The starting design was a 66-residue minibinder modeled against an SgcJ/EcaC family oxidoreductase from Actinomycetes.

Target sequence: MTGEAARTTDTDRTRAVWATMARGWKAGSAELFASIFAEDVDFISVRGTAEKGRERVRARHALLFEGQYRDTVLEIRPDLVRHLRGGAVIVHATTRVIRPDGSSMSLTHAQAVLVEDAGAWHIAAFHNMIPAVP

Starting design: MREFSEEELDYLERLVGGPINYENFKSVEELEKFLFQILDELPEKLIEDYAEYAIERYREEMRRAQ

A model of the two together, with the target as the first chain:
Amino acid sequence: MTGEAARTTDTDRTRAVWATMARGWKAGSAELFASIFAEDVDFISVRGTAEKGRERVRARHALLFEGQYRDTVLEIRPDLVRHLRGGAVIVHATTRVIRPDGSSMSLTHAQAVLVEDAGAWHIAAFHNMIPAVP
Amino acid sequence: MREFSEEELDYLERLVGGPINYENFKSVEELEKFLFQILDELPEKLIEDYAEYAIERYREEMRRAQ
Repeated sequence: MTGEAARTTDTDRTRAVWATMARGWKAGSAELFASIFAEDVDFISVRGTAEKGRERVRARHALLFEGQYRDTVLEIRPDLVRHLRGGAVIVHATTRVIRPDGSSMSLTHAQAVLVEDAGAWHIAAFHNMIPAVP
Repeated sequence: MREFSEEELDYLERLVGGPINYENFKSVEELEKFLFQILDELPEKLIEDYAEYAIERYREEMRRAQ
């Protein structure tokens, strides 16, 4: 009960983070999309530049949702979920941006560190990259 | 119009979030505004040159779509 129940509970809360991310993307809502990031998140984009804070994440995605990502959906597949001592969770995820015709316009690999704060899980650190090998 | 290498195009495409979805922009003006906003950390001349390139591609795409 202890180990399996604990992992199931944490997995459910982690799934809610990705579900909200995808929902925000589909809605074109930068506010909803960004809500899953910690206020002081450390975010490294595919550009390789470090950005600080939920507001920077929100502002960039607002620009993308207004045109470039309009009508796209985000597919997120957690490949690894690993609980750390102290309660943080490392997630490796594959993400795809999918056009209305079903084609993928990008594929990235991400590492995220999730922390629980006030009963909700947030992404405290996010590092996105384009894999070198297809 | 400036010529871009394949490497330069790949770099710029990463910065704008992937290959440009031209049909998602309602006008040249909308596309241009997006490019200047999303690429605002690059030298202005580079943004201008890329926007010129992208606008030409936009016009070609819109002609095929009618």

The binder met the target mainly through the loop after its first helix and one face of its second helix. Binder Arg14 and Leu15 rested against target Ile130 and Arg47, respectively, while the stretch from Val16 to Phe25 ran along the target loop from Gly67 to Arg70, making mostly backbone hydrogen bonds. On the second helix, Phe34, Gln37 and Ile38 covered a target patch built around Leu63 and Leu64. Just beyond them, binder Glu41 formed salt bridges with target Arg47 and Arg56.

All structures and binding effects described here were computed, not measured. Each trial mutated the working design, meaning the best binder up to that point, and was compared with it.

The first trial, Leu15Asp, was predicted to favor binding. The leucine in this binder loop had simply leaned on target Arg47. Aspartate kept that contact, added a salt bridge, and hydrogen-bonded to target Ser45 and the backbone of Val46 and Arg47. Binder Tyr11 and Leu12 also gained backbone hydrogen bonds to Arg47, although binder Gly18 lost its bond to target Gln68, and Asn21 let go of target Arg99 and Met105. A carboxylate probably suited this cluster of hydrogen-bond donors and positive charge better than a hydrocarbon did. Asp15 entered the working design.

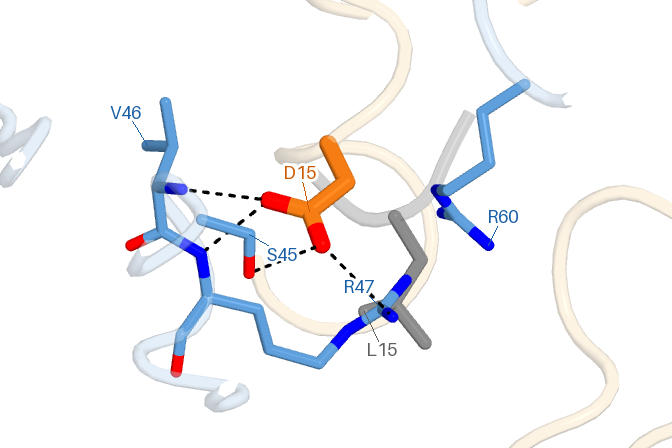
Leu15Asp beside target Ser45, Val46, Arg47 and Arg60, with the old side chain in gray, the new one in orange and target residues in blue. Dashes in these pictures mark polar contacts in a single prediction; the text follows the consensus of the predictions, so the two can differ.

The next trial paired Asn24Asp with Phe34Met, and the modeling suggested much looser binding. Binder Asn24 had hydrogen-bonded to target Gly67 and Arg70, and Phe34 had covered target Leu63, Leu64 and Gln68. The variant could not be placed on the target with confidence, so there were no new contacts to read. Losing either the amide's hydrogen-bond donor or the aromatic ring could have mattered. Both mutations were dropped.

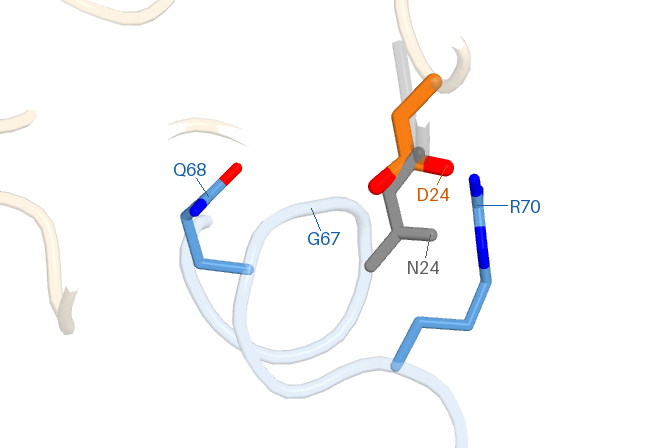
Asn24Asp with target Gly67, Gln68 and Arg70.

Arg59Glu came out as affinity-preserving in the prediction. Neither side chain at this position in the binder's third helix made lasting contact with the target, which may explain why a charge reversal mattered so little. A salt bridge between binder Glu41 and target Arg60 disappeared without evident cost. The working design kept Arg59.

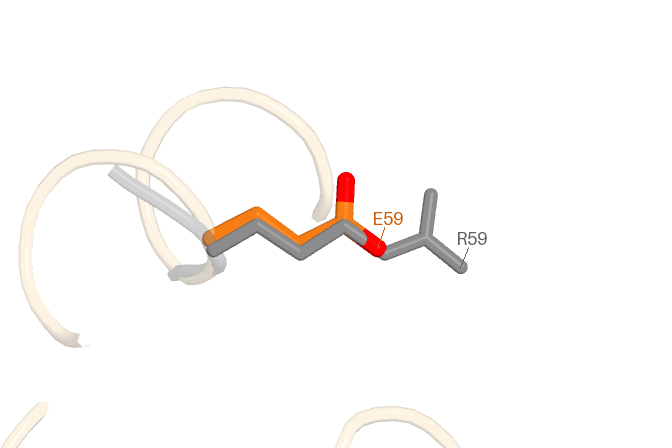
Arg59Glu, with no target residue near enough to draw.

With Pro19Thr and Leu42Met together, the expected affinity trailed far behind that of the working design. Both positions lay in binder loops, where Pro19 had made a backbone hydrogen bond to target Gln68 and Leu42 had touched target Arg47. No reliable bound arrangement emerged for the variant. Proline restricts the backbone and may have held its loop in shape, but the trial could not separate that from the effect of methionine. Neither was kept.

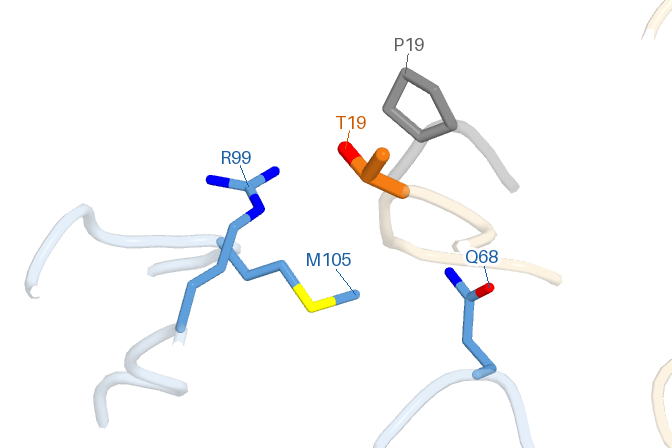
Pro19Thr, with the variant overlaid on the earlier design's pose, near target Gln68, Arg99 and Met105.

In this binder, Glu41Asp was predicted to boost binding. The glutamate, in the loop after the second helix, had paired with target Arg47 and Arg60 and hydrogen-bonded to Thr49, but it also lay close to the like charge of target Glu51. Aspartate, shorter by a methylene group, kept the Arg47 and Thr49 contacts while leaving both Arg60 and Glu51 behind. Relief from repulsion plausibly outweighed the lost salt bridge. Asp41 was carried forward.

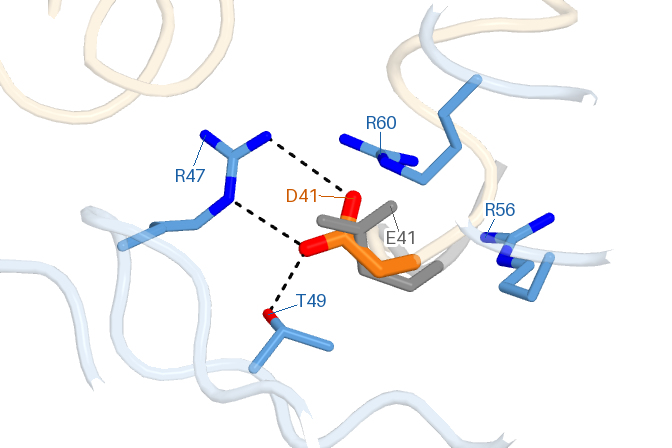
Glu41Asp among target Arg47, Thr49, Arg56 and Arg60.

The computed effect of Gln37Glu on binding was essentially nil. From the binder's second helix, both residues lay against target Leu63. They are nearly the same shape, and this contact apparently depended little on the charge at the tip. Gln37 stayed.

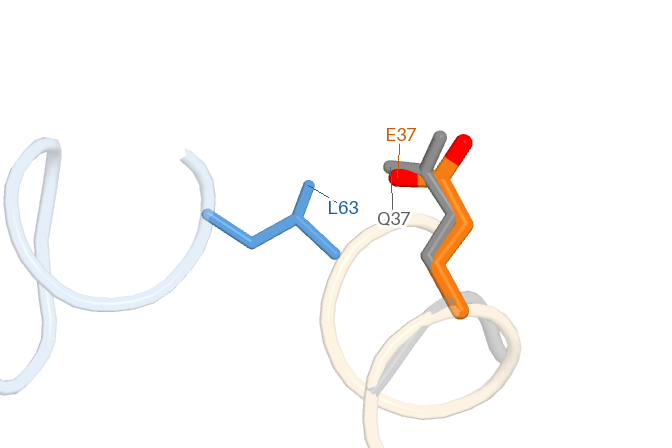
Gln37Glu next to target Leu63.

The modeled complex suggested that Lys45Glu left binding about where it was. This position in the binder's third helix had no persistent target partner before or after, so the reversed charge presumably had little to act on. The mutation was not adopted.

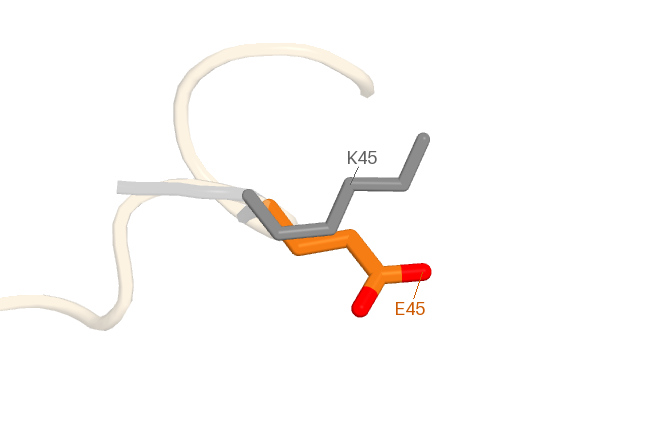
Lys45Glu, with no target residue within drawing range.

Leu39Met was classed as preserving the predicted affinity. Leucine and methionine each only grazed target Arg47 from the binder's second helix, so exchanging these similarly sized hydrophobic residues changed little at the interface. The working design retained leucine.

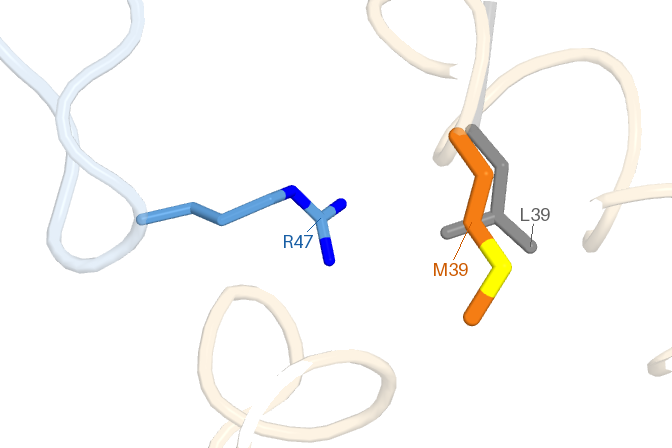
Leu39Met near target Arg47.

The computed affinity with Val16Ile and Val28Ala exceeded that of the working design. In the binder loop, isoleucine did what valine had done, nestling against target Leu64 and Gln68 and making a backbone hydrogen bond to Gln68. Position 28, in the second helix, had no stable target contact with either residue. Elsewhere, binder Arg14 settled against target Arg47, and Gly17 recovered a backbone hydrogen bond to target Tyr69 seen in the starting design. The larger isoleucine may have filled its space better, but neither mutation was tried alone, so the credit belonged to the pair. Both joined the working design.

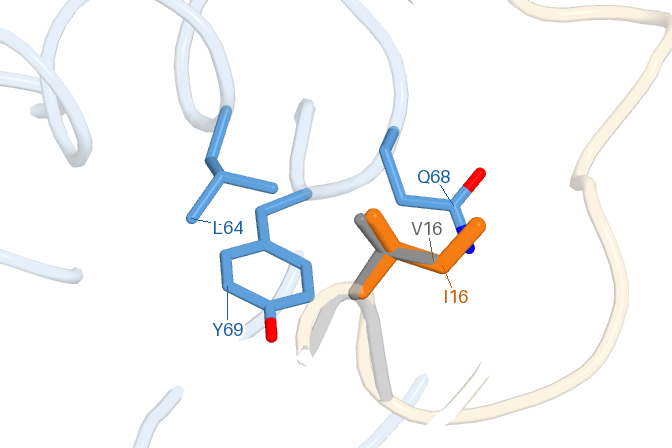
Val16Ile with target Leu64, Gln68 and Tyr69.

Asp15Glu was expected to reduce binding. Glutamate kept the bonds to target Ser45 and Arg47 and even formed a salt bridge with Arg60, but it lost the hydrogen bond to the Val46 backbone. The backbone bonds from binder Tyr11 and Leu12 to target Arg47, and from Gly17 to target Tyr69, also went. The longer side chain probably disturbed a close fit that extra charge pairing could not replace. Asp15 remained.

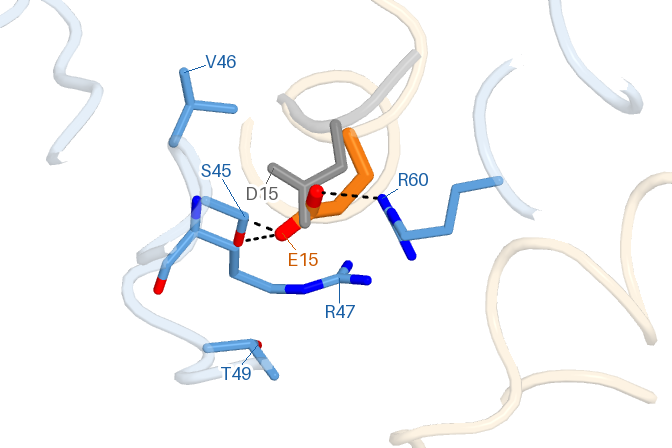
Asp15Glu among target Ser45, Val46, Arg47, Thr49 and Arg60.

The predicted effect of Asn24Gln was strongly unfavorable. Asparagine had tied the binder loop to the backbone of target Gly67 and to Arg70. Glutamine still touched Gly67 but gave up those bonds, hydrogen-bonding to target Gln68 instead. Binder Asn21 lost part of its hold on Gln68, and Gly17 lost its bond to target Tyr69, while Asp41 gained a salt bridge with target Arg60. Moving the same amide farther out seemed to unsettle the whole loop, and the mutation was set aside.

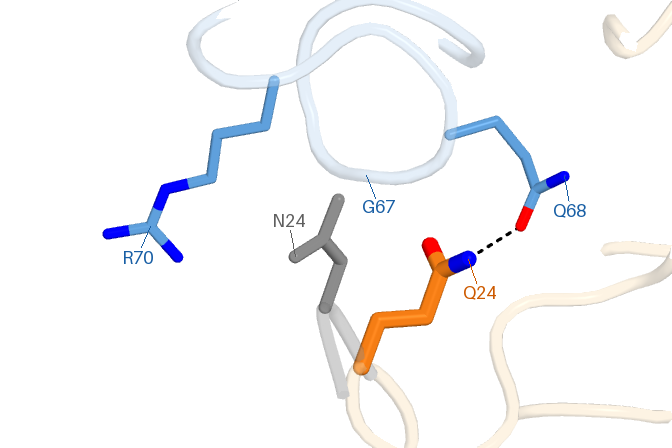
Asn24Gln beside target Gly67, Gln68 and Arg70.

According to the modeling, Asp15Gln loosened binding greatly. Glutamine still lay against target Arg47 and made a backbone hydrogen bond to Arg60, but aspartate's salt bridge and its bonds to target Ser45, Val46 and Arg47 were gone. Binder Tyr11 and Leu12 also released Arg47, and new hydrogen bonds from binder Gly18 and Asn24 to the target's Gln68 loop did not compensate. Set beside the milder loss with glutamate, this suggested that both charge and length mattered at position 15. Aspartate was kept.

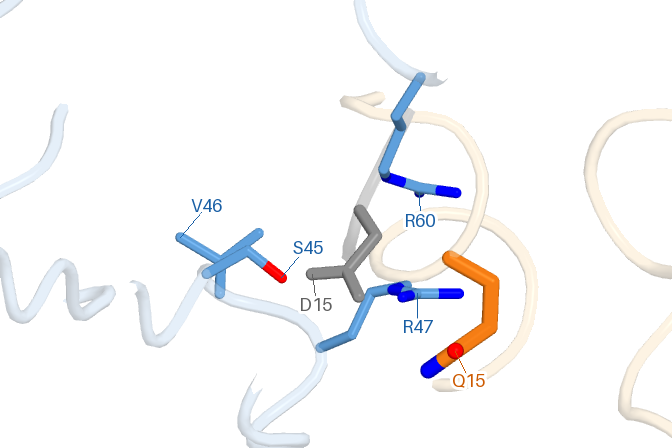
Asp15Gln with target Ser45, Val46, Arg47 and Arg60.

The combination of Asp40Pro and Glu48Lys was judged affinity-lowering in the calculation. Binder Asp40, just past the second helix, had formed salt bridges with target Arg56 and Arg60, whereas proline found no lasting partner. Position 48, in the third helix, made no consistent target contact either way. Binder Tyr11 and Leu12 again lost their backbone bonds to target Arg47. The missing salt bridges were a plausible cause, though a lysine added against an arginine-rich surface could also have contributed. Neither mutation was retained.

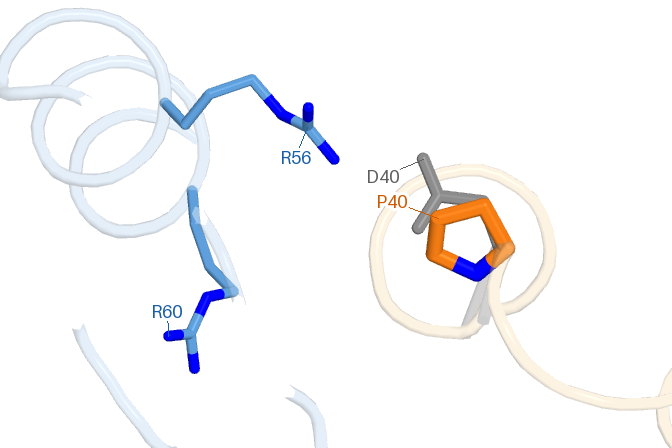
Asp40Pro near target Arg56 and Arg60.

The modeled affinity of Phe34Trp fell far short of the working design's. Phenylalanine had reached from the second helix to target Leu63, Leu64 and Gln68. Tryptophan kept Leu63 and Gln68, touched Gly67 and hydrogen-bonded to the Leu63 backbone, but lost Leu64. Binder Ile16 no longer packed against target Leu64 or Gln68, and the Gly17 bond to target Tyr69 gave way to one from Gly18 to Gln68. The larger ring probably crowded the neighboring binder loop out of place. Phe34 stayed.

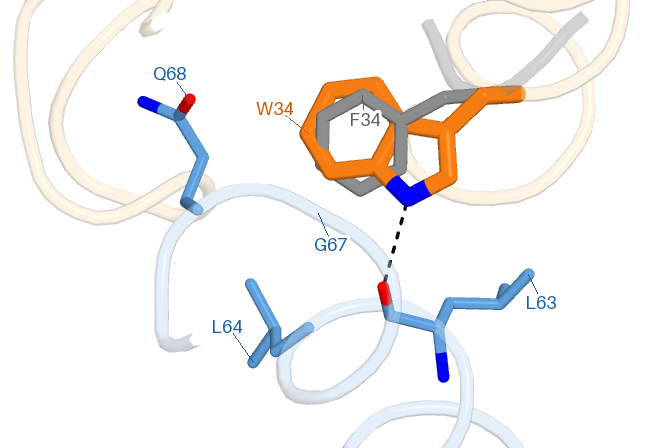
Phe34Trp against target Leu63, Leu64, Gly67 and Gln68.

Glu23Asp was not predicted to alter binding appreciably. Both acids merely brushed target Arg70 from the binder loop, so side-chain length seemed unimportant at this edge of the interface. The working design was unchanged.

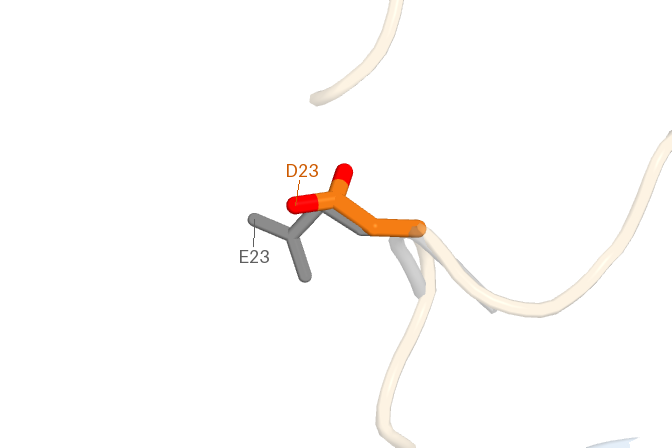
Glu23Asp, with no target residue close enough to be shown.

For Phe34Arg, the computed effect was heavily unfavorable. Arginine formed a salt bridge with target Glu66 but abandoned the ring's contacts with Leu63, Leu64 and Gln68, and binder Ile38 lost its packing against target Arg60. An exposed charge pair was probably poor compensation for uncovering a hydrophobic patch. Phenylalanine was again kept.

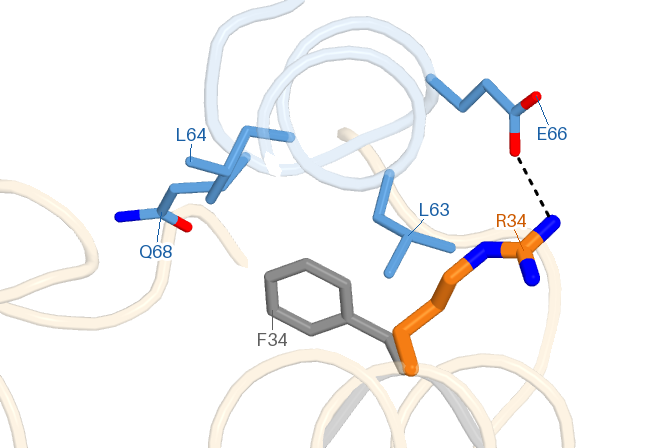
Phe34Arg with target Leu63, Leu64, Glu66 and Gln68.

Arg14Lys with Phe25Leu gave much looser binding in the modeling. Arg14, in the binder's first helix, had lain across target Val46, Arg47 and Ile130, and Phe25, in the loop, had rested on target Gly67 and Gln68. No trustworthy placement was found for the variant. Each mutation removed a flat group suited to packing, but the damage could not be assigned to either one. Both were discarded.

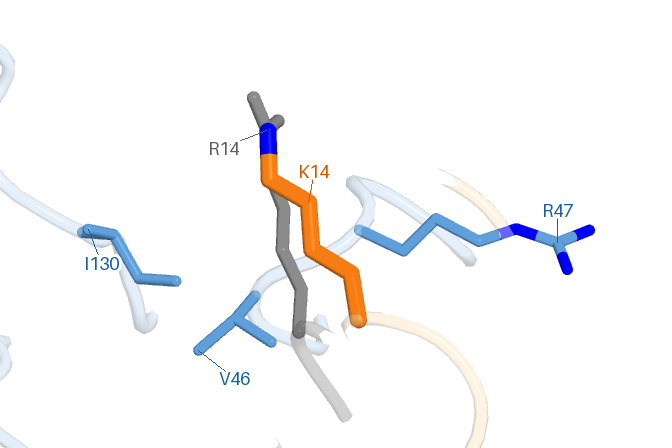
Arg14Lys near target Val46, Arg47 and Ile130.

The best design overall carried Leu15Asp, Val16Ile, Val28Ala and Glu41Asp. It was predicted to bind far better than the starting design, and its interface was modeled with confidence.

Final design: MREFSEEELDYLERDIGGPINYENFKSAEELEKFLFQILDDLPEKLIEDYAEYAIERYREEMRRAQ

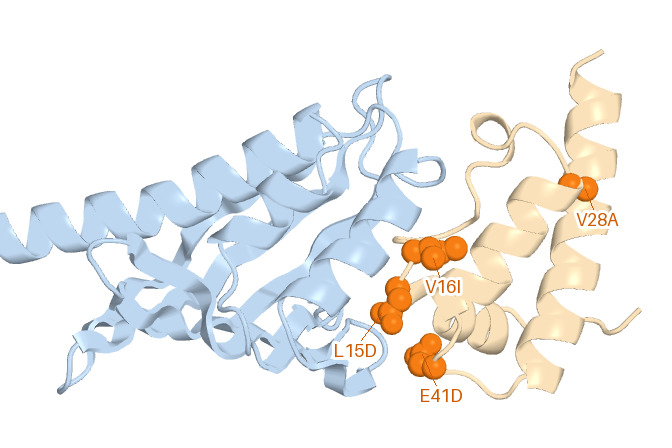
The whole final complex, with the target in pale blue, the binder in pale orange and side chains that differ from the start as orange spheres.

The predictions favored short acidic side chains around target Arg47. Aspartate at binder position 15 paired with that arginine while bonding to Ser45 and the nearby backbone, and aspartate at 41 engaged Arg47 and Thr49 while staying clear of target Glu51. Asp40, facing target Arg56 and Arg60, also looked worth keeping, though it was changed only as part of a pair. Over target Leu63 and Leu64, the preferred arrangement was phenylalanine at 34, flanked by isoleucines at 16 and 38, although Ile16 arrived together with Ala28 and Ile38 was never varied. Along target Gly67 to Arg70, the models favored asparagine at 24 and a binder loop that kept its backbone hydrogen bonds.

The changes to avoid were a longer or uncharged side chain at 15, a longer amide at 24, and a bulkier or charged residue at 34, even when they brought new polar contacts. Arg14, Pro19, Phe25 and Leu42 were safest left alone, on the weaker evidence of paired mutations. The substitutions tried at binder positions 23, 37, 39, 45 and 59 made little difference to predicted binding.